The target was an acyl carrier protein from Streptomyces: MSARATQSLIDVYREITHLAADADVDLDAPLSDTLHWDSVSQIELIVNAEELYGVRLGEADIRDCRTLGDFIASVERRADAG

The starting binder was an antibody Fv, with heavy (HC) and light (LC) chains each numbered sequentially: VH: QVQLVQSGAEVKKPGSSVKVSCKASGGSFRYDILSWVRQAPGQGLEWMGWIIQYYGATNYAQKFQGRVIITADESSNTAYMELNSLKSEDTAVYYCAKLVGLPRVGVRTDGPGDRDIWGQGTMVTVSS VL: DIVLTQTPLSLPVSLGDQASISCRSSQSLLRALGKTYLHWYLQKPGQSPKLLIYKVSNRYSGVPDRFSGSGSGTDFTLKISRVEAEDLGVYFCSQSYSFSTVTFGAGTKLELK

Predicted structure:
Amino acid sequence: MSARATQSLIDVYREITHLAADADVDLDAPLSDTLHWDSVSQIELIVNAEELYGVRLGEADIRDCRTLGDFIASVERRADAG
Amino acid sequence: QVQLVQSGAEVKKPGSSVKVSCKASGGSFRYDILSWVRQAPGQGLEWMGWIIQYYGATNYAQKFQGRVIITADESSNTAYMELNSLKSEDTAVYYCAKLVGLPRVGVRTDGPGDRDIWGQGTMVTVSS
Amino acid sequence: DIVLTQTPLSLPVSLGDQASISCRSSQSLLRALGKTYLHWYLQKPGQSPKLLIYKVSNRYSGVPDRFSGSGSGTDFTLKISRVEAEDLGVYFCSQSYSFSTVTFGAGTKLELK
Repeated sequence: MSARATQSLIDVYREITHLAADADVDLDAPLSDTLHWDSVSQIELIVNAEELYGVRLGEADIRDCRTLGDFIASVERRADAG
Repeated sequence: QVQLVQSGAEVKKPGSSVKVSCKASGGSFRYDILSWVRQAPGQGLEWMGWIIQYYGATNYAQKFQGRVIITADESSNTAYMELNSLKSEDTAVYYCAKLVGLPRVGVRTDGPGDRDIWGQGTMVTVSS
Repeated sequence: DIVLTQTPLSLPVSLGDQASISCRSSQSLLRALGKTYLHWYLQKPGQSPKLLIYKVSNRYSGVPDRFSGSGSGTDFTLKISRVEAEDLGVYFCSQSYSFSTVTFGAGTKLELK
């Protein structure tokens, strides 16, 4: 799966969590500590990941992830398998 | 083709509640973001909130937070909007709608994402 | 909340006229992925709104080509090249920039002089 899809997903993450467009994103930071991280923003990230990677995701796919890095790795594995 | 059919008009007293139904026929809205929008007589459109049945998630406009409850029953293919503590200002036509500007959730193999579908509207009149 | 300001609020026309309706957003509607979620609806008396244009410039199925949309950022325009009787009614712009809110303009009534 292309690095462009992953970079685009990080750009979406910045937007939905109200970070600056060039903010450094710590892929290992706990999502539970992230400002503006609620059920609506989680669904928004899932929907954009489905579009960017061409995969099917559910609520469990973000709920079971501790970090953004975990989520990206999970989505990439689904995209590679499919 | 999916159609959204709403329950009939209602007359309510201030302080009471109303529950409007919205039944999908010809398909399911499980993967759709289903919104409720109201329009007071002679006024513009006001978005109230949405439900995503697939995720079991709801979102409400700030103005209606604490007064509106949106639910869905998958077995009957029906969504509901309940508005509590009614005031005369709540007199309006209430629409359920699948808005094209909101995406479909889940990558489905059998449907386009760019459909705009509105129910026929339900008049709710709040008067003493 | 994102506020959409429509001008004019009332637009008197003769059949066959060109018509132009403006929608201005309180903030840019451009998303990080290059998408702009600005839409146009027509509502006739006693009817639910009907979608005309989605994502700035895309005509919805069955909408005549006399309708066109344009704009970017905060400024958007709906144009009707030749107004017909069936085009009369109230036009709303709408935005769905994020999942958290959807807002509508106050409307522009297209009516005969």

All structures and binding effects described here were predicted by computation, not measured.

Round 1 changed LC Phe99 to Leu in CDR-L3, and predicted binding improved. The phenylalanine had rested against target Ile43, Glu44 and Val47. Leucine gave up Val47, kept the other two and formed a backbone hydrogen bond to Glu44, while the HC Gly106 backbone gained one to target Arg56. The smaller side chain may have let the loop settle more comfortably against the helix. This design became the reference, the running best on which further edits were made.

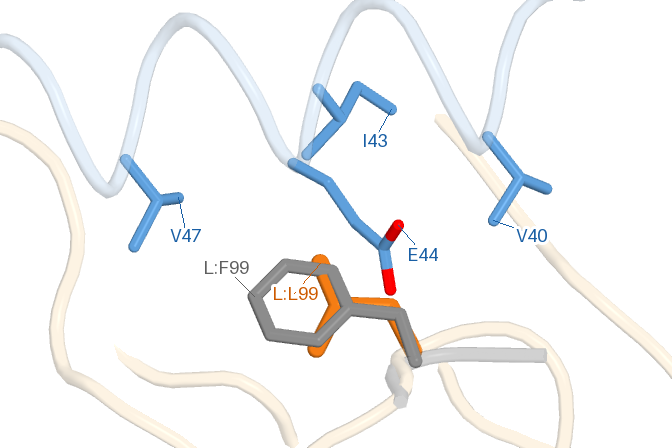
LC Phe99 to Leu, with the old side chain in gray, the new one in orange and target Val40, Ile43, Glu44 and Val47 in blue. Here and below, any dashes link polar atoms that lie close in one sampled model; a bond that most other predictions lack is treated as absent in the text.

Round 2 paired HC Ile33 to Phe in CDR-H1 with HC Tyr55 to Phe in CDR-H2, which improved predicted binding. HC Phe33 reached target Ile43, where isoleucine had made no stable contact. HC Phe55 kept the tyrosine's contacts with target Ile43, Ile46, Gly58 and Glu59, although HC Tyr31 lost target Arg56. Fuller nonpolar cover of the target's isoleucines was a plausible cause, but neither edit was tested alone. Both were carried forward.

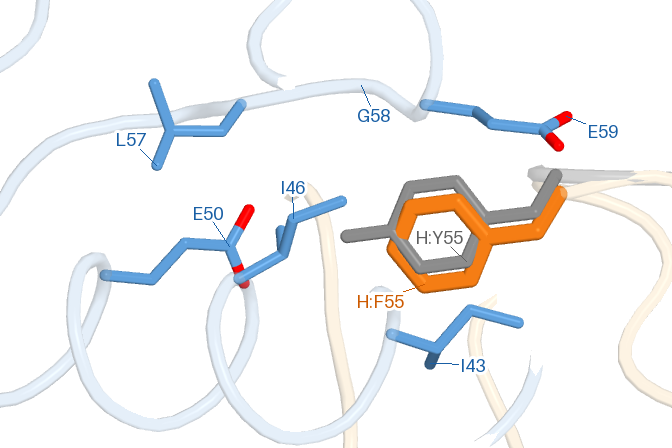
HC Tyr55 to Phe beside target Ile43, Ile46, Gly58 and Glu59.

Round 3 combined HC Phe33 to Gln, HC Tyr54 to Asn in CDR-H2 and LC Arg31 to Ser in CDR-L1. Predicted binding was greatly reduced. In the reference, HC Phe33 had covered target Ile43, HC Tyr54 had hydrogen-bonded to target Arg56 and the Leu57 backbone, and LC Arg31 had formed salt bridges with target Glu15 and Glu44. The variant could not be placed reliably on the target, so its contacts offered no explanation.

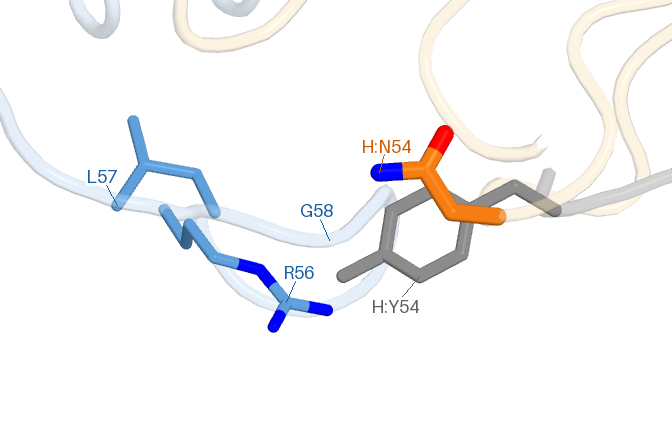
HC Tyr54 to Asn near target Arg56, Leu57 and Gly58.

In round 4, HC Phe33 to Met and LC Ser98 to Leu in CDR-L3 left predicted binding essentially unchanged. Methionine only grazed target Ile43, and the new leucine stayed peripheral, brushing target Ile16 and Glu44. The backbone hydrogen bond from LC Leu99 to target Glu44, absent from the round 2 design, returned and may have offset the lighter packing. Neither edit was kept.

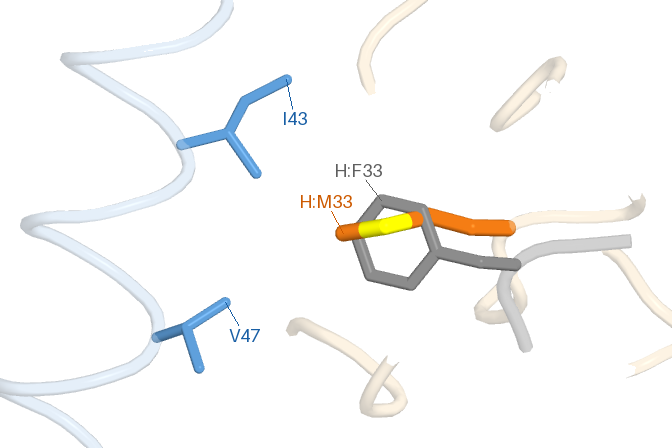
HC Phe33 to Met with target Ile43 and Val47.

Round 5 introduced HC Phe55 to Arg with two CDR-H3 edits, HC Val105 to Ile and HC Gly106 to Gln, and predicted binding was sharply reduced. Arginine formed a salt bridge with target Glu59 and still touched Ile46, but left Ile43 and Gly58. The isoleucine lay against target Val47, while the glutamine contacted target Glu50 and Arg56 but lost the backbone hydrogen bond to Arg56. The added contacts apparently did not repay the loss of aromatic cover or of glycine's flexibility.

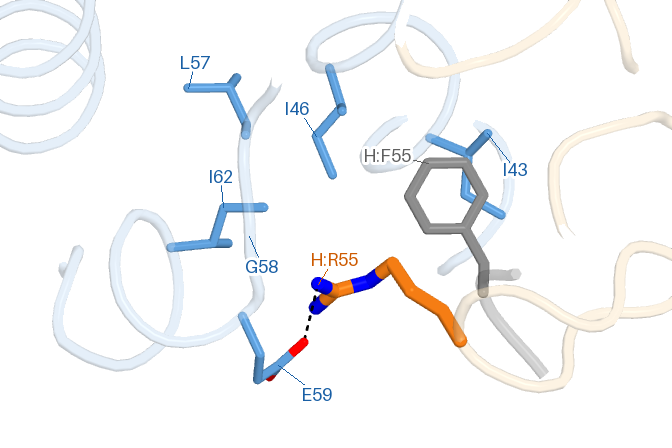
HC Phe55 to Arg among target Ile43, Ile46, Gly58 and Glu59.

Round 6 made HC Phe33 to Val alongside two reversions, HC Phe55 to Tyr and LC Leu99 to Phe. The result was a large reduction in predicted binding. Valine fell short of target Ile43, the restored tyrosine missed target Ile46, and HC Tyr54 came away from target Leu57. LC Phe99 touched the same residues as leucine. The outcome was consistent with undoing the earlier gains, without showing which mattered most.

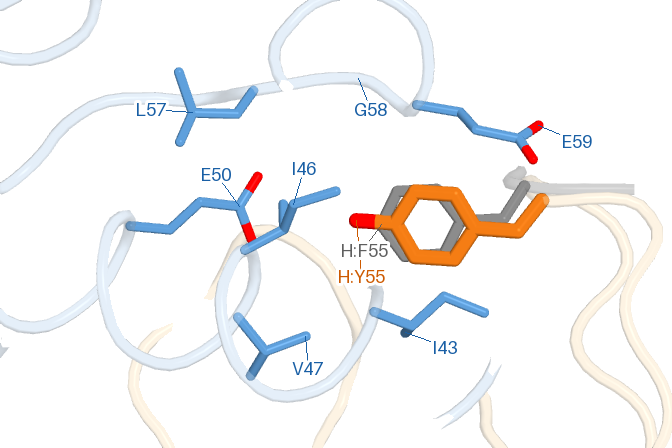
HC Phe55 to Tyr with target Ile43, Ile46, Leu57 and Glu59.

Round 7 tested HC Val105 to Ile alone, and predicted binding was reduced. Both side chains only skimmed target Val47 and Glu50, so the contacts did not explain the loss. This edit may also have contributed to the outcome of round 5.

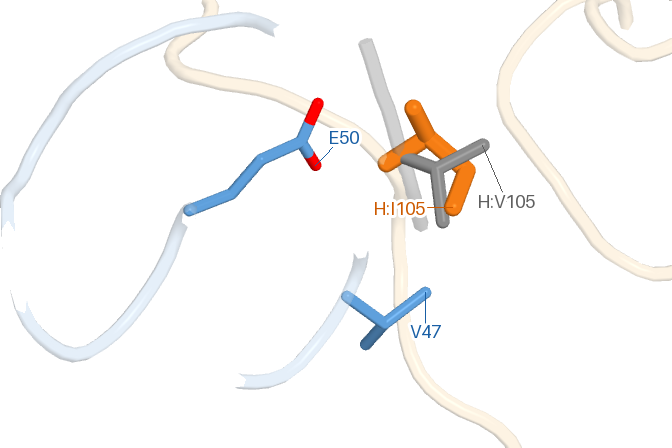
HC Val105 to Ile next to target Val47 and Glu50.

In round 8, HC Phe55 to Asn, LC Leu33 to Val in CDR-L1 and LC Leu99 to Asn together greatly reduced predicted binding. The binder shifted on the target. HC Asn55 hydrogen-bonded to the target Ser39 backbone but kept only Ile43 of the ring's former partners. LC Asn99 made no lasting contact, and LC Val33 moved from target Ser8 and Val12 to Asn48 and Glu51, retaining Leu52. Small polar side chains probably suited the hydrophobic surface around target Ile43 poorly.

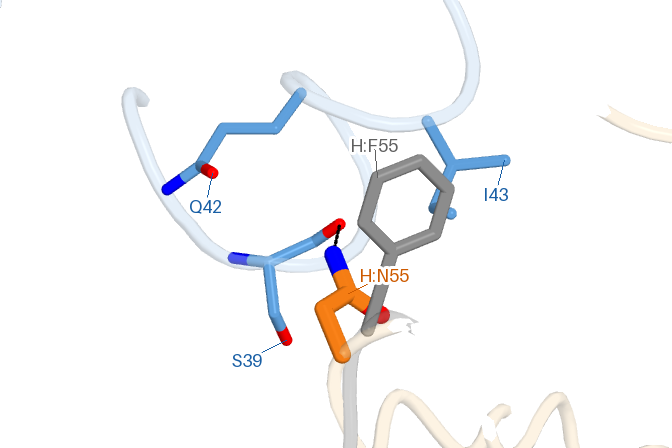
HC Phe55 to Asn near target Ser39, Gln42 and Ile43, with the old binder overlaid on the new pose.

Round 9 brought together HC Tyr54 to Lys, LC Leu33 to Phe and LC Ser98 to Gln. Predicted binding was reduced, and the pose moved. Lysine traded target Arg56 and Leu57 for a salt bridge with Glu59, the phenylalanine sat on target Glu51 and Leu52, away from Ser8 and Val12, and the glutamine hardly reached target Glu15. LC Arg31 lost its salt bridge to Glu15. New hydrogen bonds to target Asn48 and Glu51 seemingly did not compensate for the looser hold on the helix bearing Glu15.

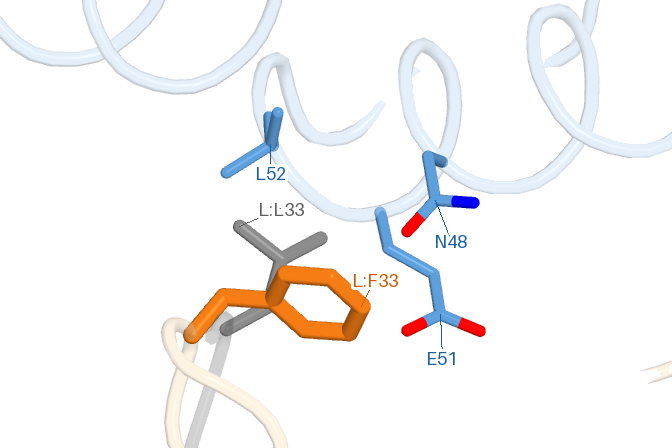
LC Leu33 to Phe near target Asn48, Glu51 and Leu52, with the old binder overlaid on the new pose.

Round 10 changed only HC Pro103 to Phe in CDR-H3, which sharply reduced predicted binding. Proline had sat against target Val47, whereas the larger phenylalanine found no stable partner. HC Phe55 picked up Val47, but HC Gly106 lost its backbone hydrogen bond to target Glu50. Proline's constrained ring likely helped shape the loop as well as supplying a contact.

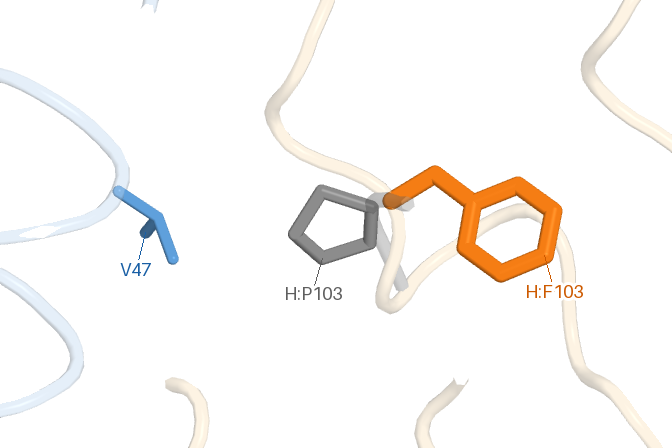
HC Pro103 to Phe beside target Val47.

With HC Tyr54 to His and LC Leu99 to His in round 11, predicted binding was reduced. HC His54 lacked the tyrosine's hydrogen bonds and only brushed target Leu57 and Gly58. LC His99 contacted target Glu44, adding a backbone hydrogen bond, but left Ile43, and LC Arg31 lost its salt bridge to Glu44. Poorer nonpolar cover of target Ile43 may have contributed. The round 2 design remained the reference.

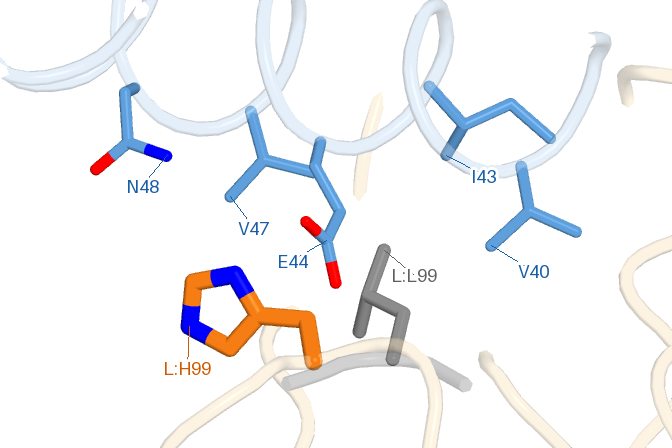
LC Leu99 to His with target Ile43, Glu44 and Val47.

Round 12 combined LC Arg31 to Lys with LC Tyr97 to Gly and LC Ser100 to Arg, the latter two in CDR-L3. Predicted binding improved. Lysine kept the salt bridge to target Glu15 but not that to Glu44, and glycine gave up the tyrosine's hydrogen bond to Glu15. Where serine had scarcely reached target Val40, LC Arg100 lay against it, formed a salt bridge with target Asp38 and hydrogen-bonded to target Ser41. This long, positive side chain plausibly outweighed the losses, although its effect was not isolated. All three edits entered the reference.

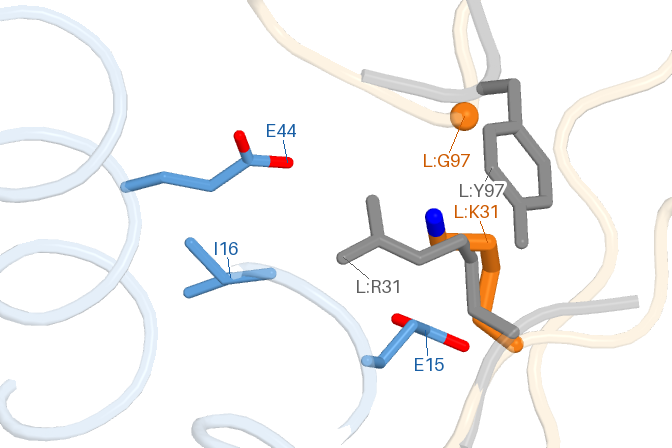
LC Arg31 to Lys and LC Tyr97 to Gly near target Glu15, Ile16 and Glu44.

In round 13, HC Val107 to Thr in CDR-H3 left predicted binding about the same. Valine had leaned on target Arg56, while the similarly sized but more polar threonine only grazed target Glu50 and Arg56. That packing appeared to contribute little, and the edit was not kept.

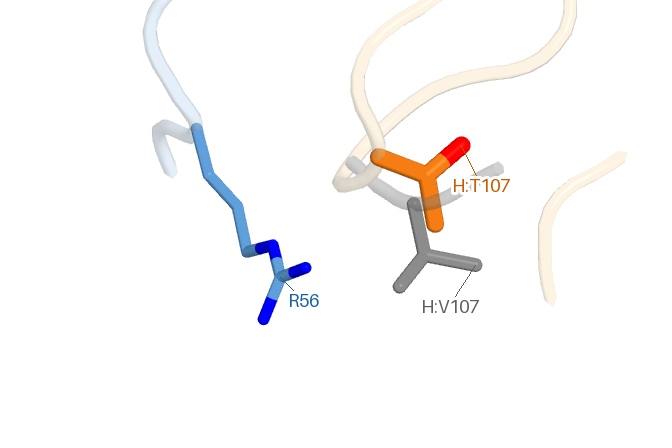
HC Val107 to Thr beside target Arg56.

Round 14 changed LC Ala32 to Thr in CDR-L1, and predicted binding was effectively unchanged. Threonine preserved the contacts with target Asp11 and Glu15, including the backbone hydrogen bond, and added a hydrogen bond to Glu15 while losing Val12. Gain and loss may have cancelled. The reference retained alanine.

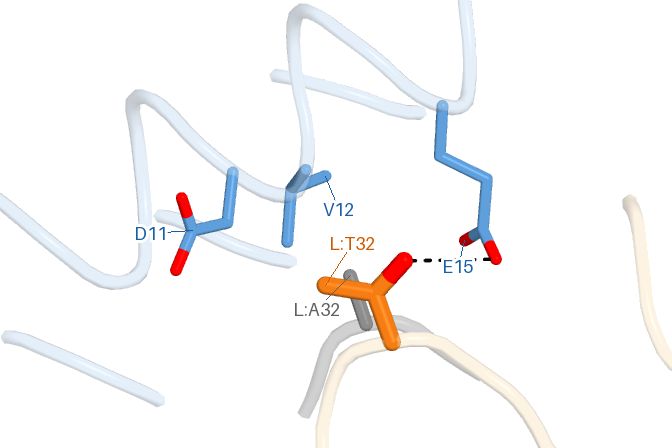
LC Ala32 to Thr with target Asp11, Val12 and Glu15.

After HC Tyr54 to Ser in round 15, predicted binding was much as before. Serine lost the packing against target Leu57 and Gly58 and the hydrogen bond to the Leu57 backbone, while LC Ser98 gained a hydrogen bond to target Glu44. The tyrosine thus seemed dispensable in this setting, and its removal need not have caused the reductions in rounds 3, 9 and 11. The edit was not adopted.

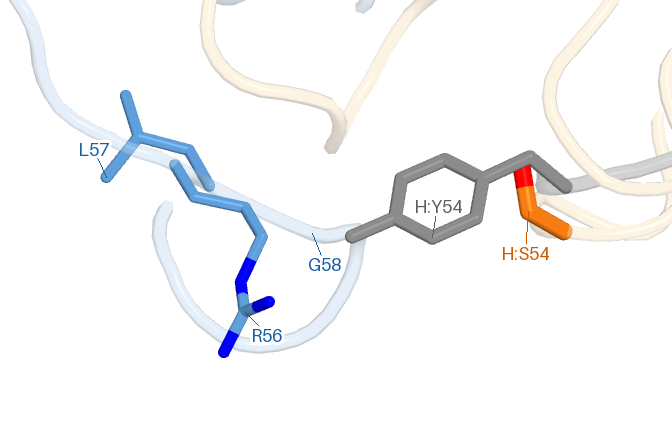
HC Tyr54 to Ser near target Arg56, Leu57 and Gly58.

The best design overall came from round 12, with predicted binding greatly improved over the start. It carried HC Ile33 to Phe, HC Tyr55 to Phe, LC Arg31 to Lys, LC Tyr97 to Gly, LC Phe99 to Leu and LC Ser100 to Arg.

Its sequence was: VH: QVQLVQSGAEVKKPGSSVKVSCKASGGSFRYDFLSWVRQAPGQGLEWMGWIIQYFGATNYAQKFQGRVIITADESSNTAYMELNSLKSEDTAVYYCAKLVGLPRVGVRTDGPGDRDIWGQGTMVTVSS VL: DIVLTQTPLSLPVSLGDQASISCRSSQSLLKALGKTYLHWYLQKPGQSPKLLIYKVSNRYSGVPDRFSGSGSGTDFTLKISRVEAEDLGVYFCSQSGSLRTVTFGAGTKLELK

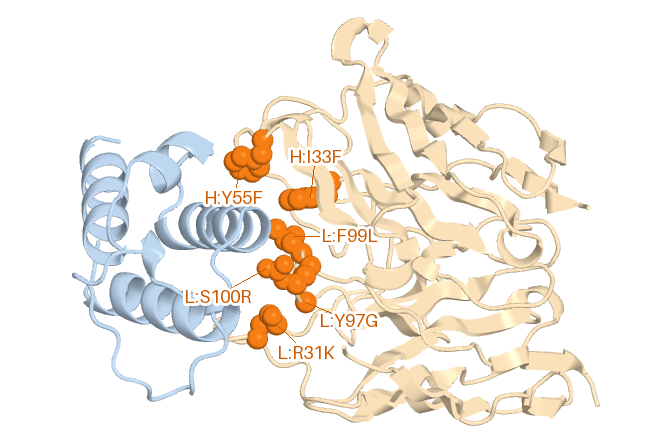
The final complex, with the target in pale blue, the binder in pale orange and side chains that differ from the start as orange spheres.

The predictions favored nonpolar cover of target Ile43, Ile46 and Val47, supplied by phenylalanines at HC 33 and 55, leucine at LC 99 and proline at HC 103. Around this patch they favored positive side chains facing acidic ones: LC Lys31, Lys35 and Arg100 met target Glu15, Glu51 and Asp38, respectively, although LC Lys35 was never varied. The best design also kept LC Leu33 against target Ser8, Val12 and Leu52, and backbone hydrogen bonds from HC Gly106 to target Glu50 and Arg56. HC 54, HC 107 and LC 32 each tolerated a small polar residue without benefit. Single edits argued against extra bulk at HC 103 and 105, and combined edits argued, less directly, against polar or charged replacements at HC 33, HC 55 and LC 99, even where these added a hydrogen bond or salt bridge.